# Side-chain recognition between a minibinder and a LuxR-related regulator

The target was the LuxR C-terminal-related transcriptional regulator from Serratia fonticola.

Target sequence: MDEDRKGKNQFFECAIIHLKKTIFKCNSEEGESYFFIYFHALFIRFFLEGDFLSIQRDKKIIIISTTEMQSLALFYYQHFSNVLAIVDASESVQSIIEVVREAHRKKTRFMLAENNVKALTIREFTILLMILNGSDAYSIARRLNIAIKTVYTHGYTVAKKMGVRKIHDLIISR

Starting minibinder sequence: DHHLNLALLFFENMVKYISKKSPKVTDEIANDAKQKVEEAVQRGESLMSILKIMERLLEELEEIAQ

Computed backbone of the complex, before any changes:
Amino acid sequence: MDEDRKGKNQFFECAIIHLKKTIFKCNSEEGESYFFIYFHALFIRFFLEGDFLSIQRDKKIIIISTTEMQSLALFYYQHFSNVLAIVDASESVQSIIEVVREAHRKKTRFMLAENNVKALTIREFTILLMILNGSDAYSIARRLNIAIKTVYTHGYTVAKKMGVRKIHDLIISR
Amino acid sequence: DHHLNLALLFFENMVKYISKKSPKVTDEIANDAKQKVEEAVQRGESLMSILKIMERLLEELEEIAQ
Repeated sequence: MDEDRKGKNQFFECAIIHLKKTIFKCNSEEGESYFFIYFHALFIRFFLEGDFLSIQRDKKIIIISTTEMQSLALFYYQHFSNVLAIVDASESVQSIIEVVREAHRKKTRFMLAENNVKALTIREFTILLMILNGSDAYSIARRLNIAIKTVYTHGYTVAKKMGVRKIHDLIISR
Repeated sequence: DHHLNLALLFFENMVKYISKKSPKVTDEIANDAKQKVEEAVQRGESLMSILKIMERLLEELEEIAQ
């Protein structure tokens, strides 16, 4: 801790110091346009529902993702131009700062992802959303105009990409 | 504690977002939710326990916001 004071970057220091008082999306002058999202499976419904995730269209989004959420994070990175980077949540604060600085300096999209994580496809994302909202496979097949067997195949692929046995396992830890 | 700080930042952003969308989530209700998370941190609860508390509180706030 003491040797590596890299966590003294203003925008993370502001977030830490002000957690009890004021808040925001990186309130340093340099971080004012950035929005950081922590992708943890316990919050998955908030990432799939609603305007928050579709979202801060005037902000530069950095996704900080746990390993099991990286396939979803990568889907957002591929489909939203304001998602500039994905960082594994196990990375050090210094690594996160460097990713943000690199993305800011180059004005380009930058991804720091470990492994050969494969993004969800649009079809897989749609099926994930429908399952987590309570749709059964028959309803999904009908709405998407595909075979019910295809729904099961996509569901299996989503579960595999996200490191769970079945999609509903993402929400049973309540 | 890096994960805890990330989760705290996310929780604050979500509370702010929900409050902005619905006046039924008053400042008093939002501050009460934040205080409950702070108390869990002060009790030394595990990261997973704190995350579950955050998730439950966000659900409650969304129910109020409806």

All structures and binding effects described here were predicted by computation, not measured.

## The aromatic centre and its borders

The first design, Tyr17→Lys/Leu58→Met, underperformed in silico against the starting binder, which remained the incumbent, or best design so far. Binder Tyr17 had rested against target Phe52, and binder Leu58 against target Phe46. The variant could not be placed reliably, so poorer cover of those rings was only a possible cause.

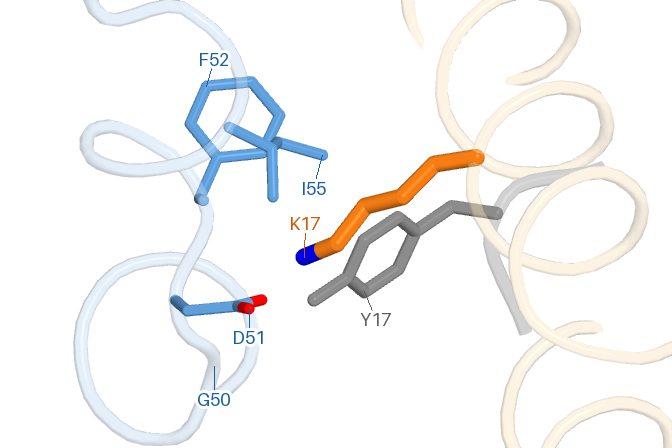
Binder Tyr17→Lys near target Phe52 and Ile55, with the old side chain gray, the new one orange and target residues blue. Only one of the repeated predictions is pictured each time, with dashes for its possible hydrogen bonds; some don't hold up in repeat predictions, and the text doesn't count them.

Met14→Leu/Glu59→Gln was predicted to weaken binding. Binder Met14 had touched target Phe46 and Phe52, while binder Glu59 formed salt bridges with target Arg45 and Arg174. Neutral glutamine cannot form such ion pairs, but the new complex was uncertain and the substitutions were not tested separately.

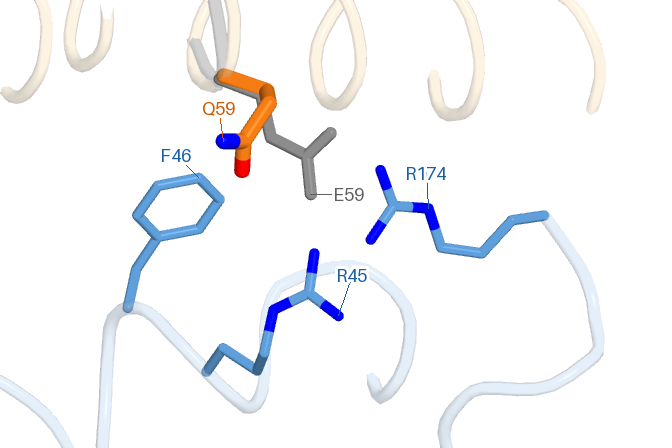
Binder Glu59→Gln, overlaid on the earlier pose, with target Arg45, Phe46 and Arg174.

For Phe10→Leu/Glu38→Pro, the predicted effect was strongly negative. Binder Phe10 had nestled among target Ile37, Tyr38, Phe43 and Phe47, whereas binder Glu38 had no lasting target contact. No dependable binding mode emerged. Leucine may have underfilled the hydrophobic site, proline may have disrupted the binder's second helix, or both.

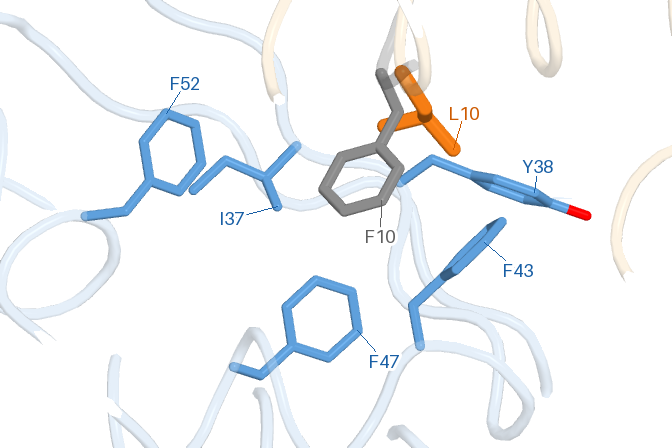
Binder Phe10→Leu, overlaid on the earlier pose, with target Ile37, Tyr38, Phe43 and Phe47.

Met54→Phe alone was predicted to weaken binding greatly. The binder's methionine had lain against target Phe43, and the variant had no well-defined placement. A rigid ring probably fitted poorly where a flexible chain could adapt.

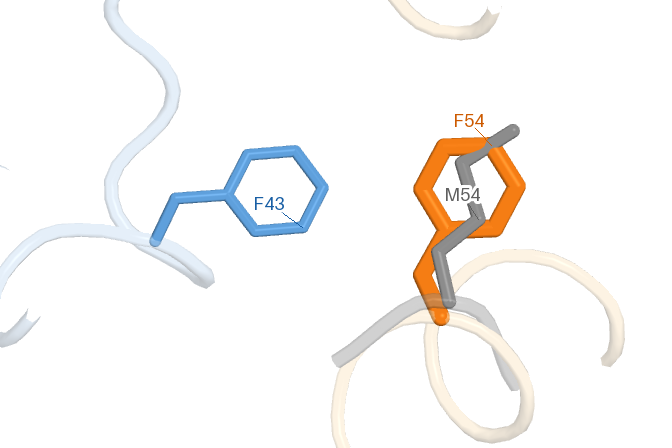
Binder Met54→Phe, overlaid on the earlier pose, with target Phe43.

His3→Met/Leu8→Lys underperformed by a wide margin in silico. Binder His3 had hydrogen-bonded to target Tyr38 and touched target Ala89; binder Leu8 had no consistent partner. Methionine cannot replace that hydrogen bond, although the lysine could also have contributed, and the model was too uncertain to decide.

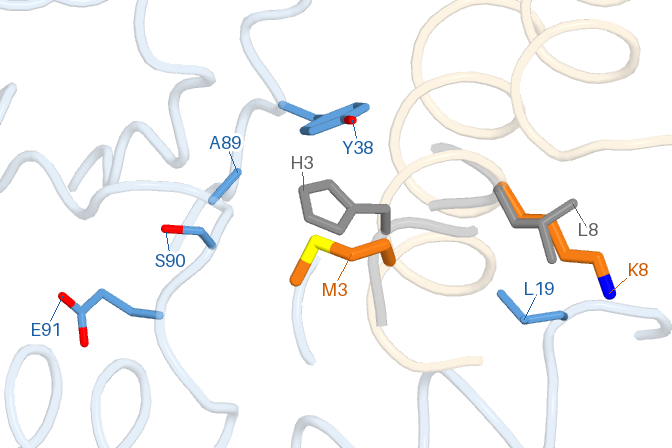
Binder His3→Met/Leu8→Lys, overlaid on the earlier pose, with target Leu19, Tyr38 and Ala89.

## Along the binder's first helix

The predicted effect of Glu12→Lys was negative. Binder Glu12 had made no persistent target contact, and the variant's position was unresolved, so contacts did not explain the cost of reversing this charge.

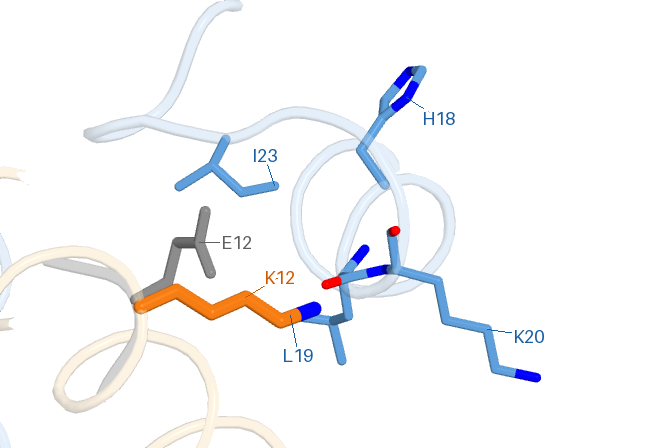
Binder Glu12→Lys, overlaid on the earlier pose, with target His18, Leu19 and Lys20.

His2→Asp/Asn13→Asp outperformed the start in silico and became the incumbent. Binder Asp2 stayed against target Val93 but lacked histidine's hydrogen bond to the backbone of target Glu91. Binder Asp13, like the asparagine, touched target Phe35. Elsewhere, binder Leu51 gained contact with target Tyr38, and binder Leu58 with target Phe43. This suggested closer seating, without showing which substitution was responsible.

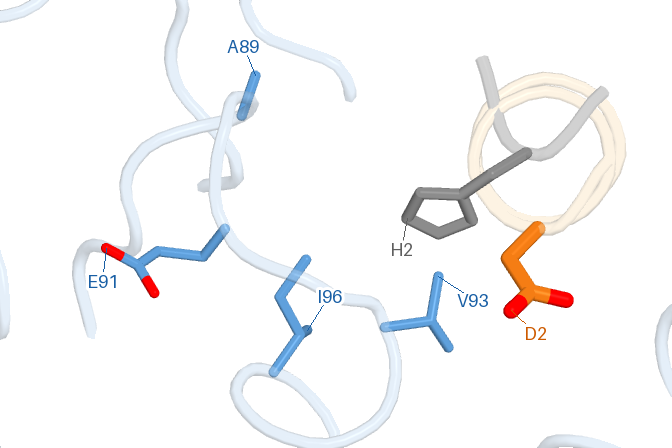
Binder His2→Asp with target Glu91 and Val93.

Leu6→Tyr was predicted to strengthen binding and was carried forward. The binder's leucine had touched target Ile64 and Val93. Tyrosine kept those partners, reached target Tyr38, Ala89 and Ile96, and hydrogen-bonded to the target backbone at Glu91, Ser92 and Val93. A hydroxyl-tipped ring appeared well suited to a hydrophobic site bordered by exposed backbone. Binder Asp13 also gained a hydrogen bond to the backbone of target Phe36.

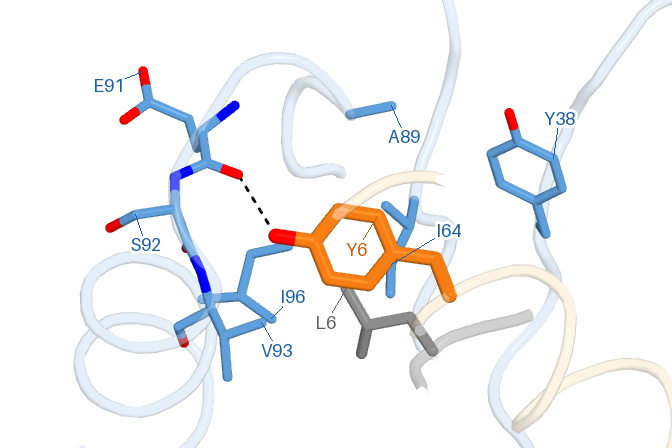
Binder Leu6→Tyr with target Tyr38, Ile64, Glu91, Ser92 and Val93.

## The target's C-terminus and N-terminal helix

Glu55→Asp had a strongly negative predicted effect. Binder Glu55 had lain along target Leu42, Phe43 and Phe46 while forming a salt bridge with target Arg174. The aspartate variant gave no trustworthy complex. Because the charge was unchanged, shorter reach or aspartate's lower helix propensity seemed the likelier cause.

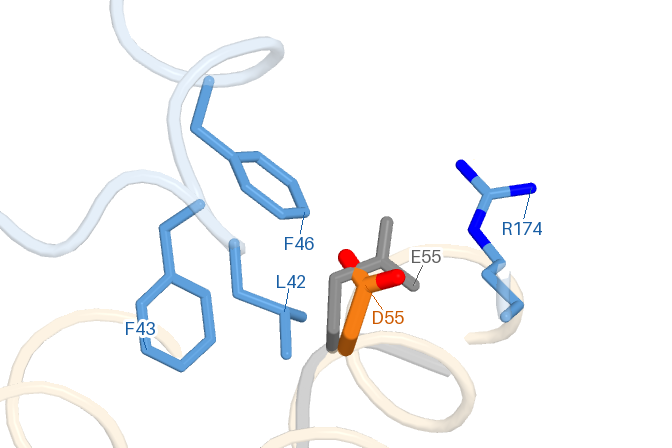
Binder Glu55→Asp, overlaid on the earlier pose, with target Leu42, Phe43, Phe46 and Arg174.

Asn5→Glu/Glu12→Tyr left predicted binding essentially unchanged and was not kept. Either residue at binder position 5 only grazed target Val93. At binder position 12, tyrosine retained target Ile16 and exchanged target Phe12 for Glu13, while other binder contacts with target Lys8 and Phe12 lapsed. This edge seemed to tolerate rearrangement.

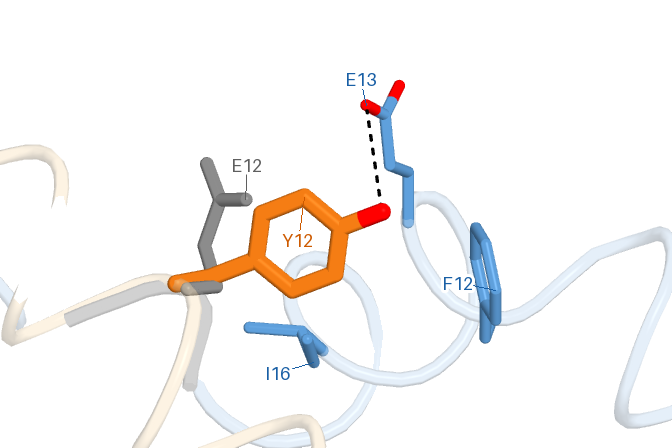
Binder Glu12→Tyr with target Phe12, Glu13 and Ile16.

With Lys52→Arg, the design roughly matched the incumbent in silico and did not replace it. Arginine kept lysine's contact with target Leu42, reached target Arg174 and hydrogen-bonded to the backbone of target Ser173. Binder Glu55, however, no longer rested against target Arg174, so gains and losses may have cancelled.

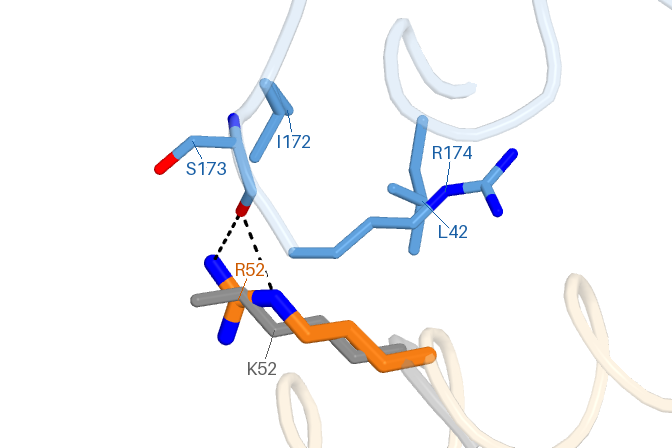
Binder Lys52→Arg with target Leu42, Ser173 and Arg174.

## Around target Tyr38 and the flanking surfaces

His3→Asp/Tyr6→Val was predicted to weaken binding sharply. Binder His3 had hydrogen-bonded to target Tyr38 and the backbone of target Ala89, residues that aspartate merely brushed. Binder Val6 still touched target Tyr38 and Ile64 but lost tyrosine's wider contacts and backbone hydrogen bonds. Both shorter side chains plausibly loosened this end of the helix.

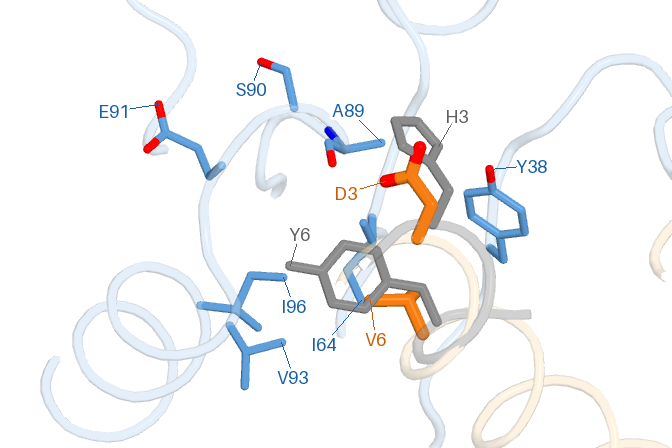
Binder His3→Asp/Tyr6→Val with target Tyr38, Ile64, Ala89 and Val93.

The predicted effect of Gln35→Asn was neutral, and the incumbent stood. Shortening the binder's side chain removed its contact with target Lys8, which apparently contributed little.

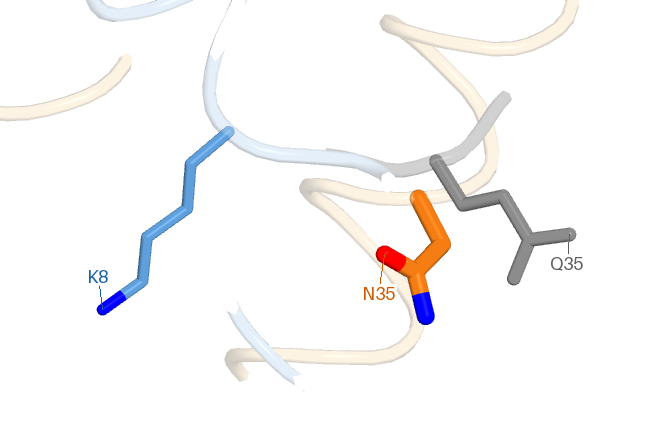
Binder Gln35→Asn with target Lys8.

Asp2→His/Glu55→Arg outperformed the incumbent in silico and replaced it. The restored binder His2 touched target Ser92 as well as Val93. Binder Arg55 kept target Leu42 and Phe43 but gave up target Phe46, and the salt bridges from binder positions 55 and 59 to target Arg174 disappeared. Those ion pairs thus seemed dispensable, although the contacts did not clearly explain the gain or assign it to either substitution.

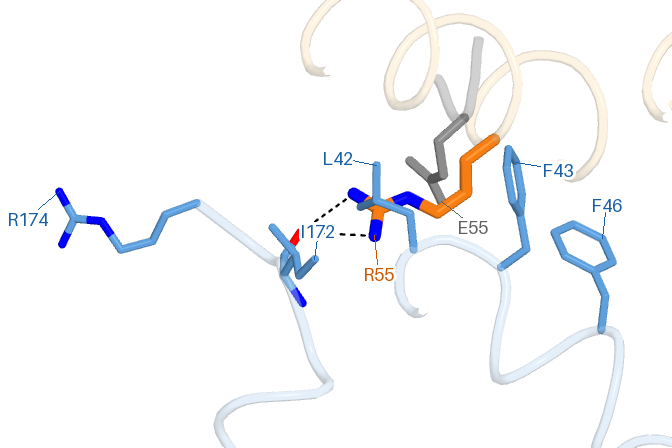
Binder Glu55→Arg with target Leu42, Phe43, Phe46 and Arg174.

Ala7→Phe/Glu12→Met underperformed severely in silico. Binder residue 7 still met target Tyr38, and binder Met12 lay against target Glu13 and Ile16, where glutamate had only skimmed the latter. Binder His3, however, lost its hydrogen bond and its contacts with target Tyr38 and Ala89. The bulky phenylalanine, one helical turn away, may have displaced it, though that substitution was not tested alone.

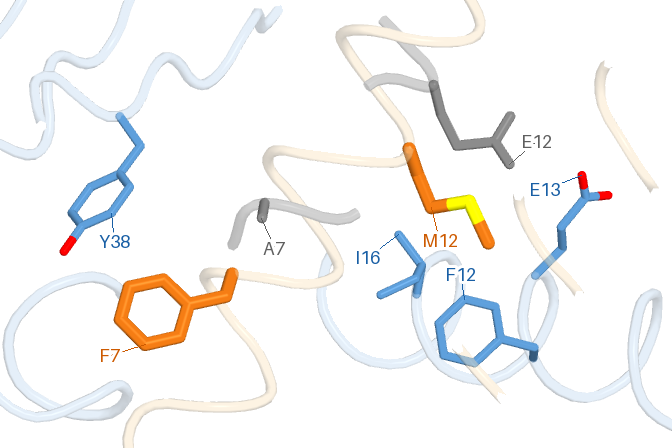
Binder Ala7→Phe/Glu12→Met with target Glu13, Ile16 and Tyr38.

## The target's Phe35 strand and Leu42 loop

Tyr17→Ala/Met48→Val made little difference to predicted binding and was not adopted. Binder Tyr17 had leaned on target Ile55, whereas alanine made only glancing contact with target Phe35 and Gln56. Binder Val48 retained little of methionine's contact with target Leu42, whose backbone gained a hydrogen bond from binder Arg55. Neither larger side chain appeared essential here.

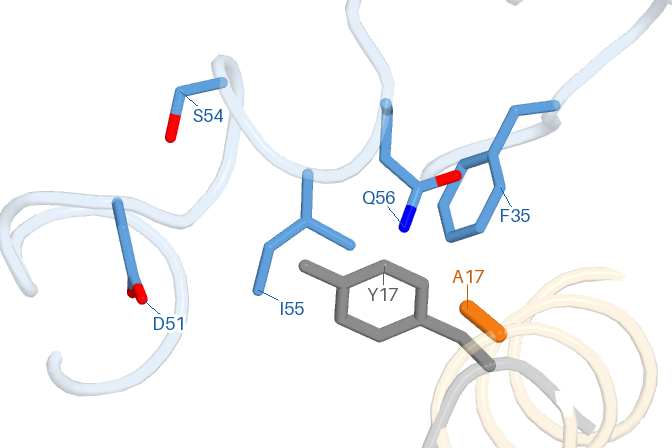
Binder Tyr17→Ala with target Phe35, Ile55 and Gln56.

Lys52→Arg, now made alongside binder Arg55, again had a neutral predicted effect, and lysine was retained. Arginine preserved contact with target Leu42 but lacked lysine's hydrogen bond to the backbone of target Arg174. A new contact between binder Met48 and target His40 may have compensated.

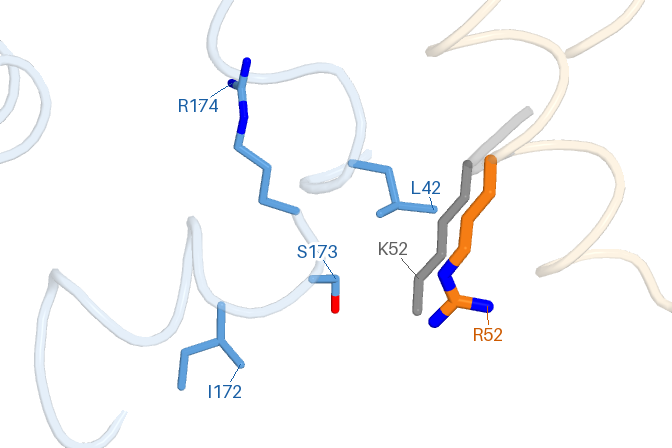
Binder Lys52→Arg with target Leu42, Ile172, Ser173 and Arg174.

Asp13→Asn was predicted to weaken binding greatly. In the incumbent, binder Asp13 touched target Phe35 and formed a salt bridge with target Lys20; with asparagine, no reliable arrangement was obtained. Because these side chains are similar in size, the result pointed to the negative charge. It also suggested that Asp13 had driven the earlier gain from His2→Asp/Asn13→Asp.

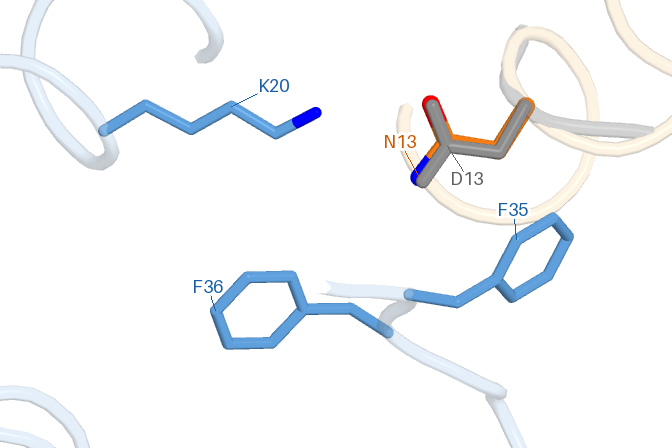
Binder Asp13→Asn, overlaid on the earlier pose, with target Lys20, Phe35 and Phe36.

Met48→Arg/Arg55→Ile underperformed the incumbent in silico. Binder Arg48 kept methionine's contact with target Leu42, reached target Arg174 and hydrogen-bonded to the target backbone at Ser173 and Arg174. Binder Ile55 touched target Leu42 and Phe43, as arginine had. The contacts therefore did not account for the decline.

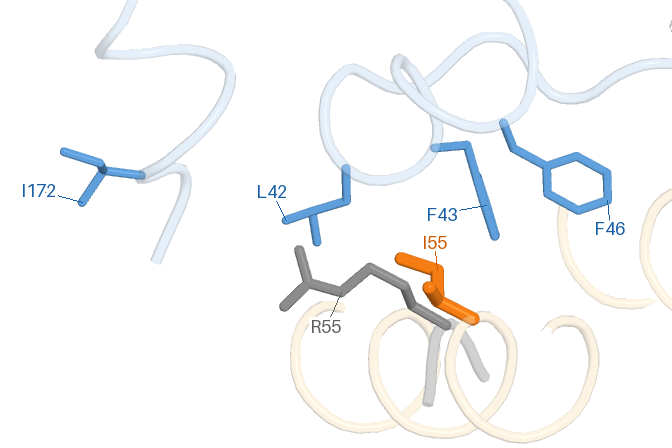
Binder Arg55→Ile with target Leu42, Phe43 and Phe46.

## The interface as a whole

The best design overall carried Leu6→Tyr/Asn13→Asp/Glu55→Arg, with position 2 returned to histidine. It far outperformed the start in silico, and its interface was modelled with confidence.

Final minibinder sequence: DHHLNYALLFFEDMVKYISKKSPKVTDEIANDAKQKVEEAVQRGESLMSILKIMRRLLEELEEIAQ

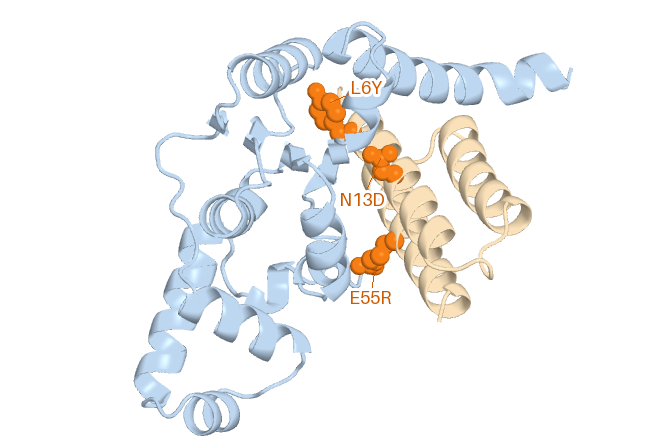
The final complex, with the target pale blue, the binder pale orange and side chains that differ from the start as orange spheres.

On the binder's first helix, the predictions favored tyrosine at position 6, bridging hydrophobic surface and the target backbone around Glu91 and Val93, and aspartate at 13, facing target Lys20. Single substitutions supported both. Paired substitutions suggested, less firmly, a hydrogen-bonding histidine at 3 and a small residue at 7 beside target Tyr38, together with phenylalanine at 10 in the target's aromatic centre.

On the binder's third helix, the favored designs covered target Leu42, Phe43 and Phe46 with Leu51, a flexible Met54 and Leu58. Binder position 55 appeared to prefer a long polar side chain, with arginine in the best design. Binder positions 17, 35, 48 and 52 tolerated some change, and extra contacts with the target's C-terminus brought no predicted gain.

The predictions argued against phenylalanine at binder position 54, aspartate at 55, lysine at 12 and loss of the charge at 13. More tentatively, they disfavored bulk at 7, smaller side chains at 3, 6 or 10, and proline within the second helix.